Interviewer: An isoleucine sits out on a loop of our target, an SRPBCC family protein, beside the strands that make up most of the site.

The target sequence is: MTNEVIAESTAEATIHAPLASIDLTEWVFTLTDSEYQACSKNHIAAAATLTPEGKRMSINVEHVGNLMIQHYVEDVAERSRCRLVSLSDSIGPDIGSRVKIVVIWSFTAEAIDADTTRFINSVEVRTAPGYLEALEKRGVPFAKASEFAQQALTAHNAEETPLFAKDIEHKARAMQWR

The starting minibinder, 63 residues long, is: MKESEVEEIVKEVVEILQEAFEETGGISPKDYYKLLNGILEAVEEYLKEKGVDVDLRERLKRR

A model of the two together, with the target as the first chain:
Amino acid sequence: MTNEVIAESTAEATIHAPLASIDLTEWVFTLTDSEYQACSKNHIAAAATLTPEGKRMSINVEHVGNLMIQHYVEDVAERSRCRLVSLSDSIGPDIGSRVKIVVIWSFTAEAIDADTTRFINSVEVRTAPGYLEALEKRGVPFAKASEFAQQALTAHNAEETPLFAKDIEHKARAMQWR
Amino acid sequence: MKESEVEEIVKEVVEILQEAFEETGGISPKDYYKLLNGILEAVEEYLKEKGVDVDLRERLKRR
């Protein structure tokens, strides 16, 4: 019973910079801890590293309903399209209730005109092995868990997206990625 | 709260980071402690919501 959708959300914002000046993949993997924390009150800590195989990884600690520890590994790594996949820890207020979930984090940049770019920030959360068993053990219906996750995800996605867009805009206008 | 309960919480958080470390090619000591302190702070907030006021980060420093 894996690969079921728990929640999904997409938000958009405008970047006032040309598409060609933007590199979403370099942006996400060079975002510092302090810059990450500035983009949401729910962003707690971040670090960049590699998998043992050498793929880029962003570790993010954040609140999205539960405490989330993300291990975002690059899956699509293009300038205008970036997709990250994580097998994350989800930790509720009962610390012993840690469970794994799959989180897919995607960014897209599309030209609006010569000087303006649409930034699209999408998150999809899916079940991982053990998730449904953990819900059953706690007596929590899947629909209730999904509703909770969806509300938290939607709010977080809407909060962070314009702030991420401003950080990208600032760096693009400073010619960080040419 | 009992000292043994505090110790178990810190141990569990360290185990979570150990698992994260095994999925990486390595985490610098600076980044490791940054992540650990962030997680402990979040756990302290959960405990505070339950009426328990414990400084888990100070307990980590004593180890």

How should we read the results?

Designer: Every structure and outcome here is computed, and none has been confirmed by experiment. The binder meets the site with two helices and their connecting loop. Each variant is compared with the working design, the best one so far.

Interviewer: What comes of I16→A and E23→R in the binder's first helix, with T24→S in its loop?

Designer: The modelled interface improves, and all three carry forward. E23 only grazed the target, whereas R23 lies against target H71 and hydrogen-bonds to it, despite the positive target K100 nearby. A16 keeps target I69 but trades I91 and R98 for D89, while S24 keeps target T49 and loses M57. The arginine plausibly helps, though its effect isn't isolated.

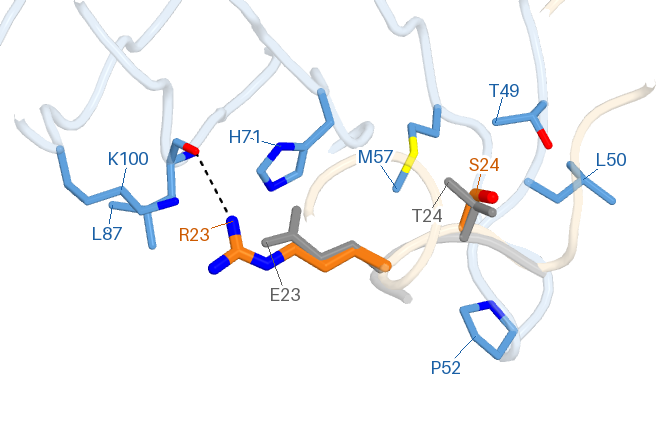
T24→S and E23→R near target T49, M57 and H71, with old side chains gray, new ones orange and target residues blue. Throughout, dashed lines are the polar contacts of just the one model drawn; the text goes by what most predictions agree on, which may be fewer bonds.

Interviewer: What about E12→M, V13→T and A20→Q, plus Y46→S in the second helix?

Designer: Predicted affinity decreases sharply. Y46 rested against target H63, L67, G92 and P93 and hydrogen-bonded to the backbones of L67 and I91. Serine holds none of these, which probably outweighs Q20's new hydrogen bonds around target H71 and D89. M12 adds target G96, and T13 keeps target I91.

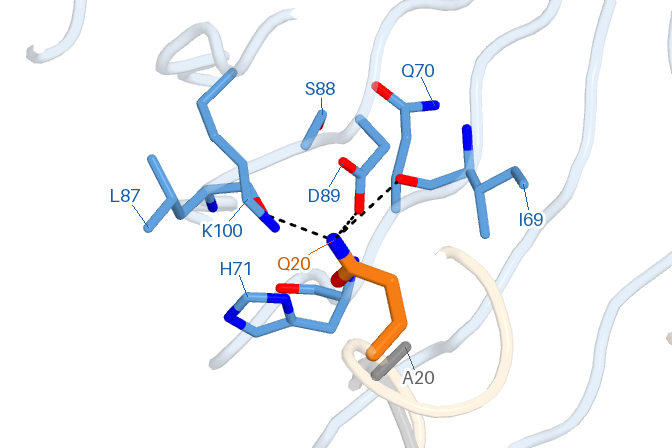
A20→Q among target I69, H71, L87 and D89.

Interviewer: And A20→Y with Y46→L?

Designer: The modelled interaction gets much weaker. Y20 reaches beyond target H71 to I59, I69 and D89, but L46 touches only target I95. Leucine is hydrophobic yet has no ring or hydroxyl, so losing Y46 is again the likely cost. Both variants also enlarge binder position 20, however, which could share the blame.

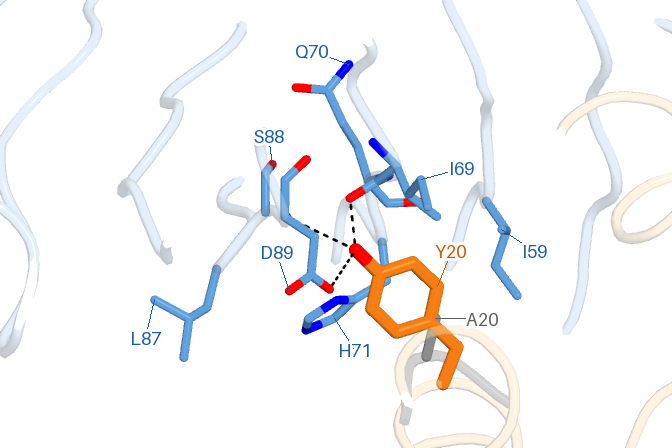
A20→Y beside target I59, I69, H71 and D89.

Interviewer: How do E5→R, E12→D, L17→M and E19→S, all in the first helix, fare?

Designer: They are predicted to destabilize the complex greatly. E19 formed salt bridges with target R98 and K100, although it sat near the negative D89. Serine offers just a hydrogen bond to K100, so lost charge pairing is a reasonable explanation. R5 and D12 stay on target I95 and R98 respectively, and M17 finds no lasting partner.

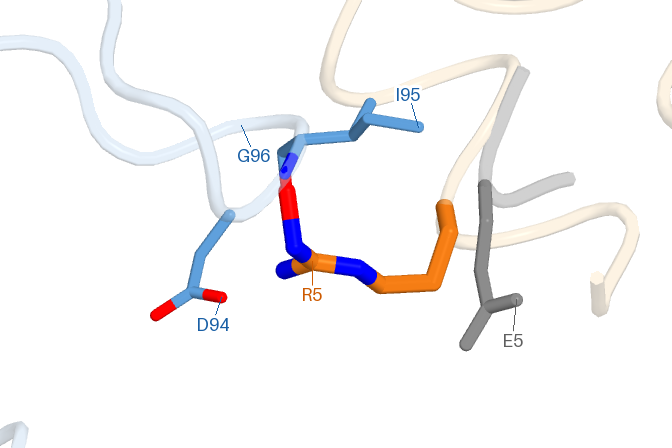
E5→R next to target D94, I95 and G96.

Interviewer: What happens with G25→L in the loop and K34→R in the second helix?

Designer: Predicted affinity increases, and both join the working design. L25 preserves glycine's backbone hydrogen bond with target L50 and adds packing against L50, T51 and P52. Where K34 simply touched target D33, R34 forms a salt bridge with it and also bonds to the target's A46 backbone, as arginine's broad, charged tip allows. Either substitution could account for the gain.

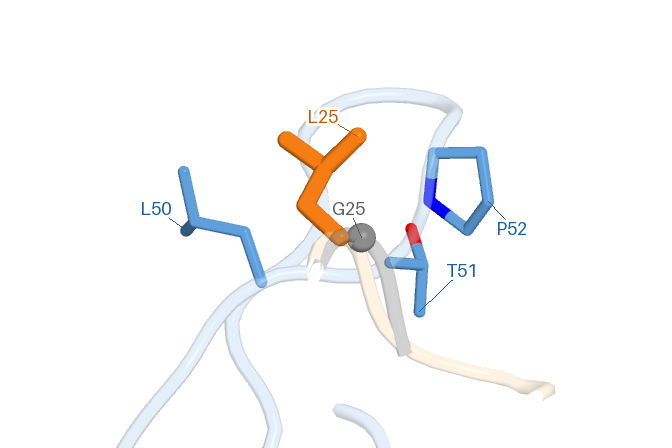
G25→L alongside target L50, T51 and P52.

Interviewer: Take I9→V and L17→Y in the first helix, with I39→E and A42→Y in the second.

Designer: The modelled interface deteriorates severely. The binder can't be placed reliably, so the new contacts are unknown. Previously I9 touched target I95, L17 grazed target I59 and I69, I39 covered target V61 and I69, and A42 met target L67. Putting a charge and two large rings against that hydrophobic surface may be too much.

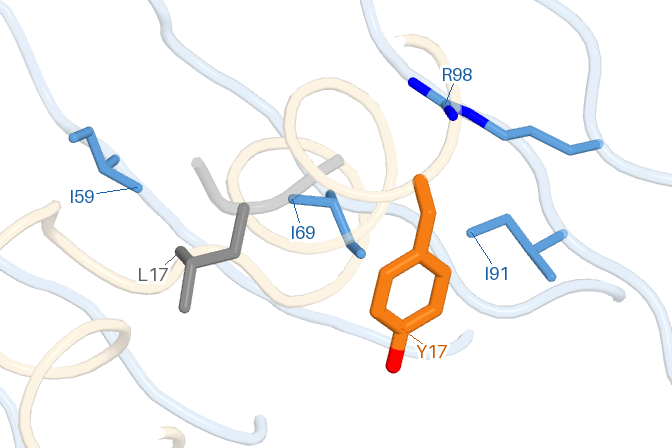
L17→Y, laid onto the earlier design's pose, near target I59, I69 and I91.

Interviewer: Suppose the substitutions are E12→W, E19→W and R34→K.

Designer: There is a large decrease in predicted affinity. W12 spreads from target R98 onto I91, G96 and S97, but W19 exchanges its salt bridges for contact with target H71. K34 loses the bridge to target D33 and the backbone bond. Extra aromatic surface apparently can't replace those charge pairs.

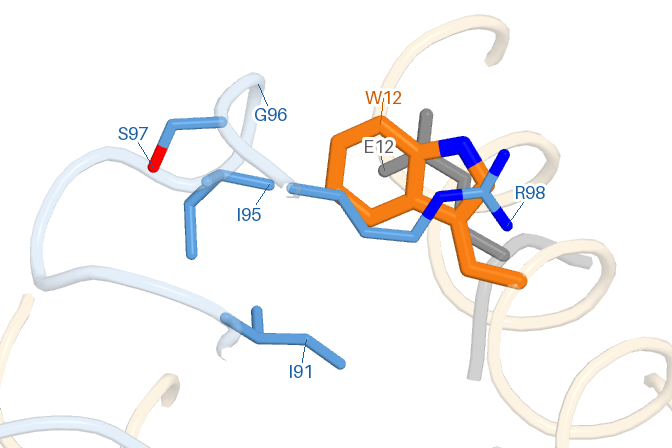
E12→W by target I91, G96, S97 and R98.

Interviewer: What do E5→D and A16→G do?

Designer: They make the modelled interaction weaker. D5 still meets target I95, but G16 hardly reaches target I69 and D89, where alanine's methyl group sat. Binder A42 and Y46 also lose target L67. Glycine may loosen the helix as well as leave a gap.

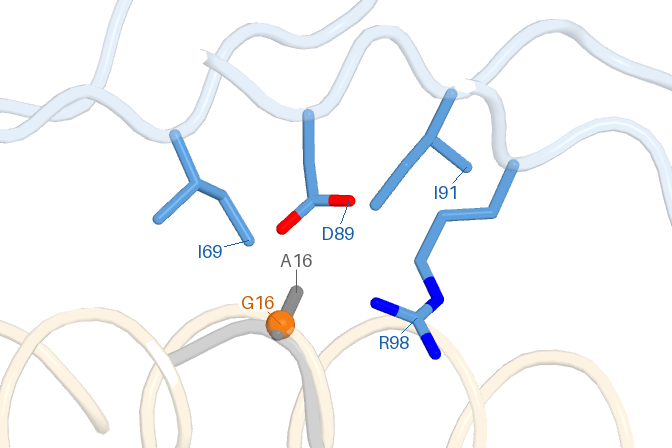
A16→G opposite target I69, D89 and R98.

Interviewer: And E19→V and R23→K, together with L35→R in the second helix?

Designer: That set is predicted to destabilize the complex severely, with no dependable placement to inspect. Valine cannot make E19's salt bridges, and lysine replaces the arginine lying on target H71. L35 sat on target A45, A46 and I59, a nonpolar patch that probably suits a charge poorly.

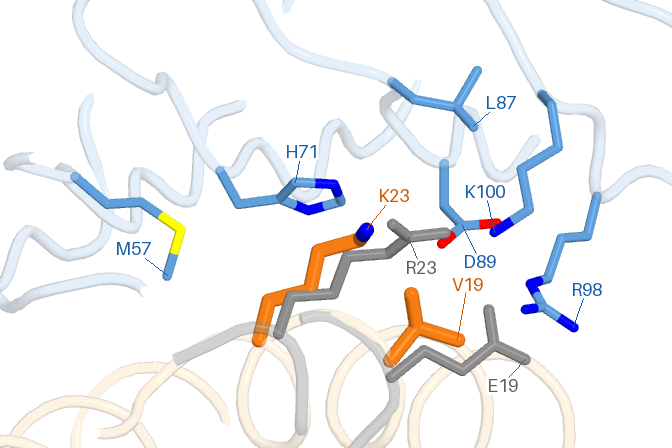
R23→K and E19→V near target H71, D89, R98 and K100.

Interviewer: How about E15→D and A20→V in the first helix, with L25→Y and I27→L in the loop?

Designer: The modelled interaction gets stronger, making this the working design. The direct contacts don't explain why. D15 loses a salt bridge to target R98, while V20 and L27 keep target H71 and T49 respectively. Y25 gives up leucine's packing, retains the bond to target L50 and adds a backbone hydrogen bond to target T49. Elsewhere, binder A16 shifts onto target R98, and binder R23 and R34 gain bonds to the target backbone at L87 and I44, so the overall seating may be better.

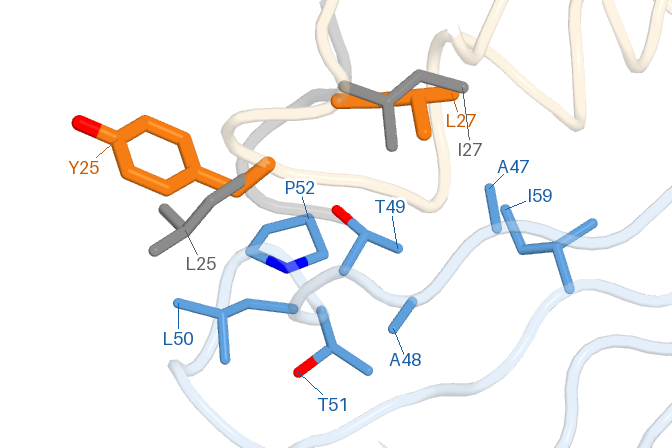
L25→Y and I27→L along target A47, T49, L50 and P52.

Interviewer: What follows from V13→I and D31→E, one in each helix?

Designer: Predicted affinity decreases. I13 reaches target L67, where valine had no consistent contact, but E31 loses aspartate's packing against target A47. Binder I9 also leaves target I95. The shorter acid may fit better, though either substitution could be responsible.

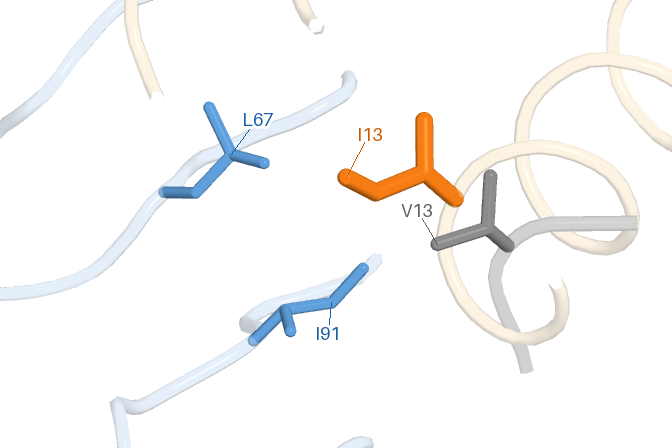
V13→I near target L67 and I91.

Interviewer: Consider E8→D, A16→K, E19→T and L35→V.

Designer: Here the modelled interface deteriorates badly, and the binder shifts position. D8 loses target I95, K16 moves from target R98 to I69 and D89, and T19 forfeits the salt bridges. Leucine at 35 spanned target A45, A46, A47 and I59, but the shorter valine keeps only I59. Several losses probably add up.

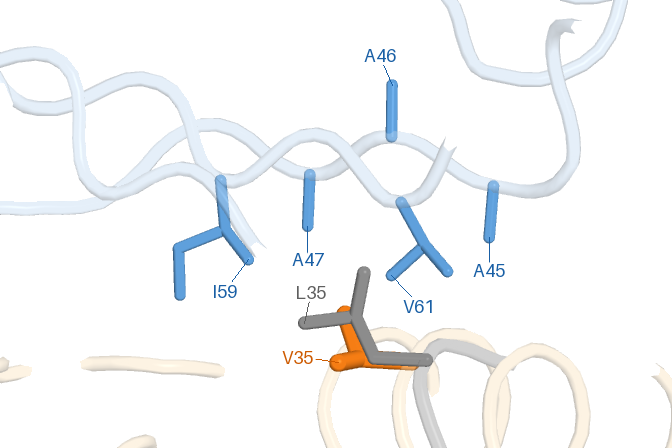
L35→V over target A45, A46, A47 and I59.

Interviewer: What of L35→I, paired with E3→K near the binder's amino terminus?

Designer: The pair is predicted to destabilize the complex. Binder position 3 has no regular target partner before or after, while I35 retains only target A45 from leucine's patch. That points to shape: isoleucine, like valine, branches close to the backbone and seems to cover this surface less well.

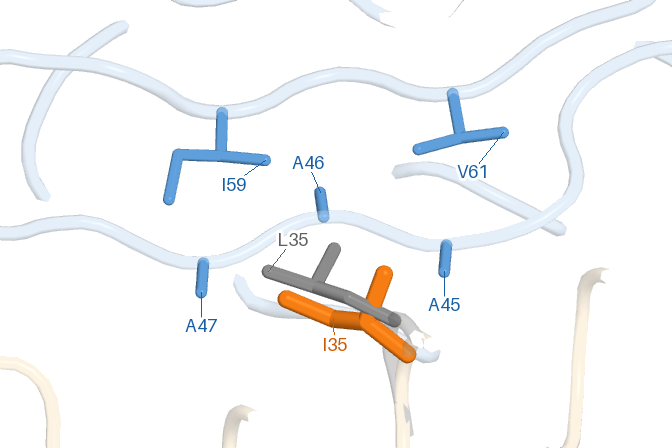
L35→I facing target A45, A47, I59 and V61.

Interviewer: And D31→E with I39→T, both in the second helix?

Designer: The modelled interaction weakens. E31 only brushes target A47, and T39 keeps target V61 but swaps I69 for L67, which binder A42 loses. A polar side chain probably suits this hydrophobic patch less than isoleucine, although D31→E also appeared in an earlier unfavorable variant.

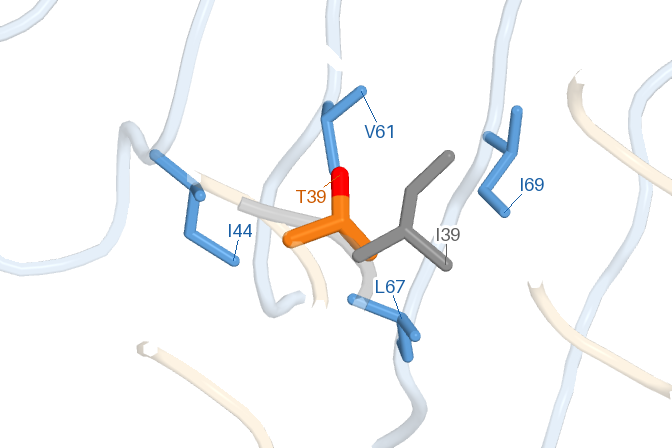
I39→T among target V61, L67 and I69.

Interviewer: Where do E5→R and A16→V, with E45→D in the second helix, leave things?

Designer: Predicted affinity is about unchanged, so the working design stays. R5 trades packing on target I95 for a hydrogen bond to the target's D94 backbone. V16 keeps target R98 and adds I69, while D45 loses a marginal contact with target H63. Valine seems tolerated at 16, unless opposing effects cancel.

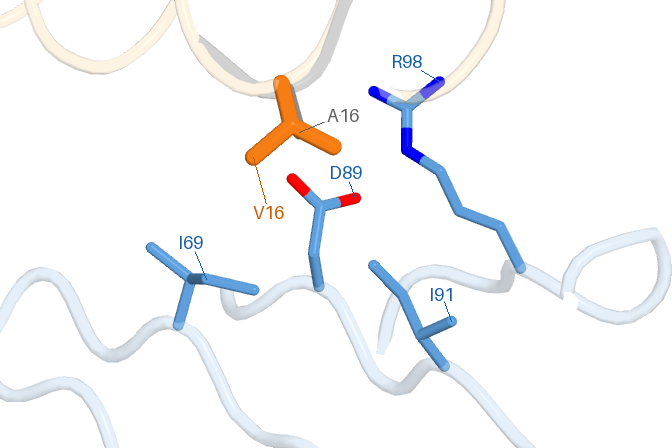
A16→V beside target I69, D89 and R98.

Interviewer: Which design comes out best overall?

Designer: The one carrying E15→D, I16→A, A20→V, E23→R, T24→S, G25→Y, I27→L and K34→R. Its modelled interface improves greatly on the start and is predicted with confidence.

Its sequence is: MKESEVEEIVKEVVDALQEVFERSYGLSPKDYYRLLNGILEAVEEYLKEKGVDVDLRERLKRR

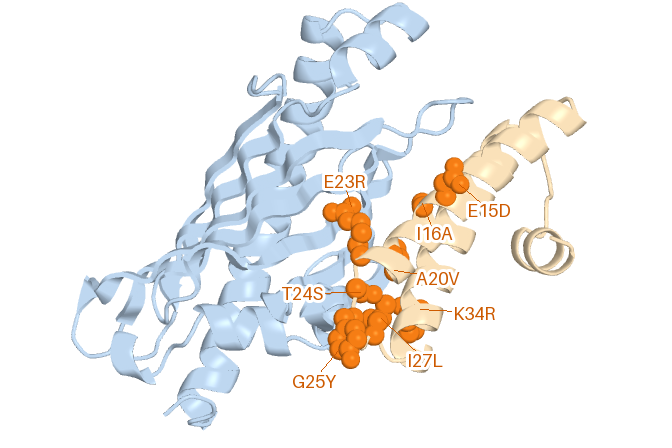
The whole final complex, with the target pale blue, the binder pale orange and side chains that differ from the start as orange spheres.

Interviewer: So what does this target want from a binder?

Designer: The predictions favor a hydrophobic face on the second helix: leucine at 35 over target A45 to A47 and I59, isoleucine at 39 on target V61 and I69, and tyrosine at 46 bonding to the target backbone at L67 and I91. Around that face, they favor glutamate at 19 for target R98 and K100, arginine at 23 against target H71, and arginine at 34 for target D33. Alanine or valine suits binder positions 16 and 20, the backbone at 25 pairs with target L50, and binder E5, E8 and I9 surround the target's loop isoleucine, I95.

Since the substitutions came in groups, these individual preferences are inferences. The predictions argue against replacing binder E19 or Y46, against glycine at 16, against valine or isoleucine at 35, and against charged or polar side chains at 35 and 39.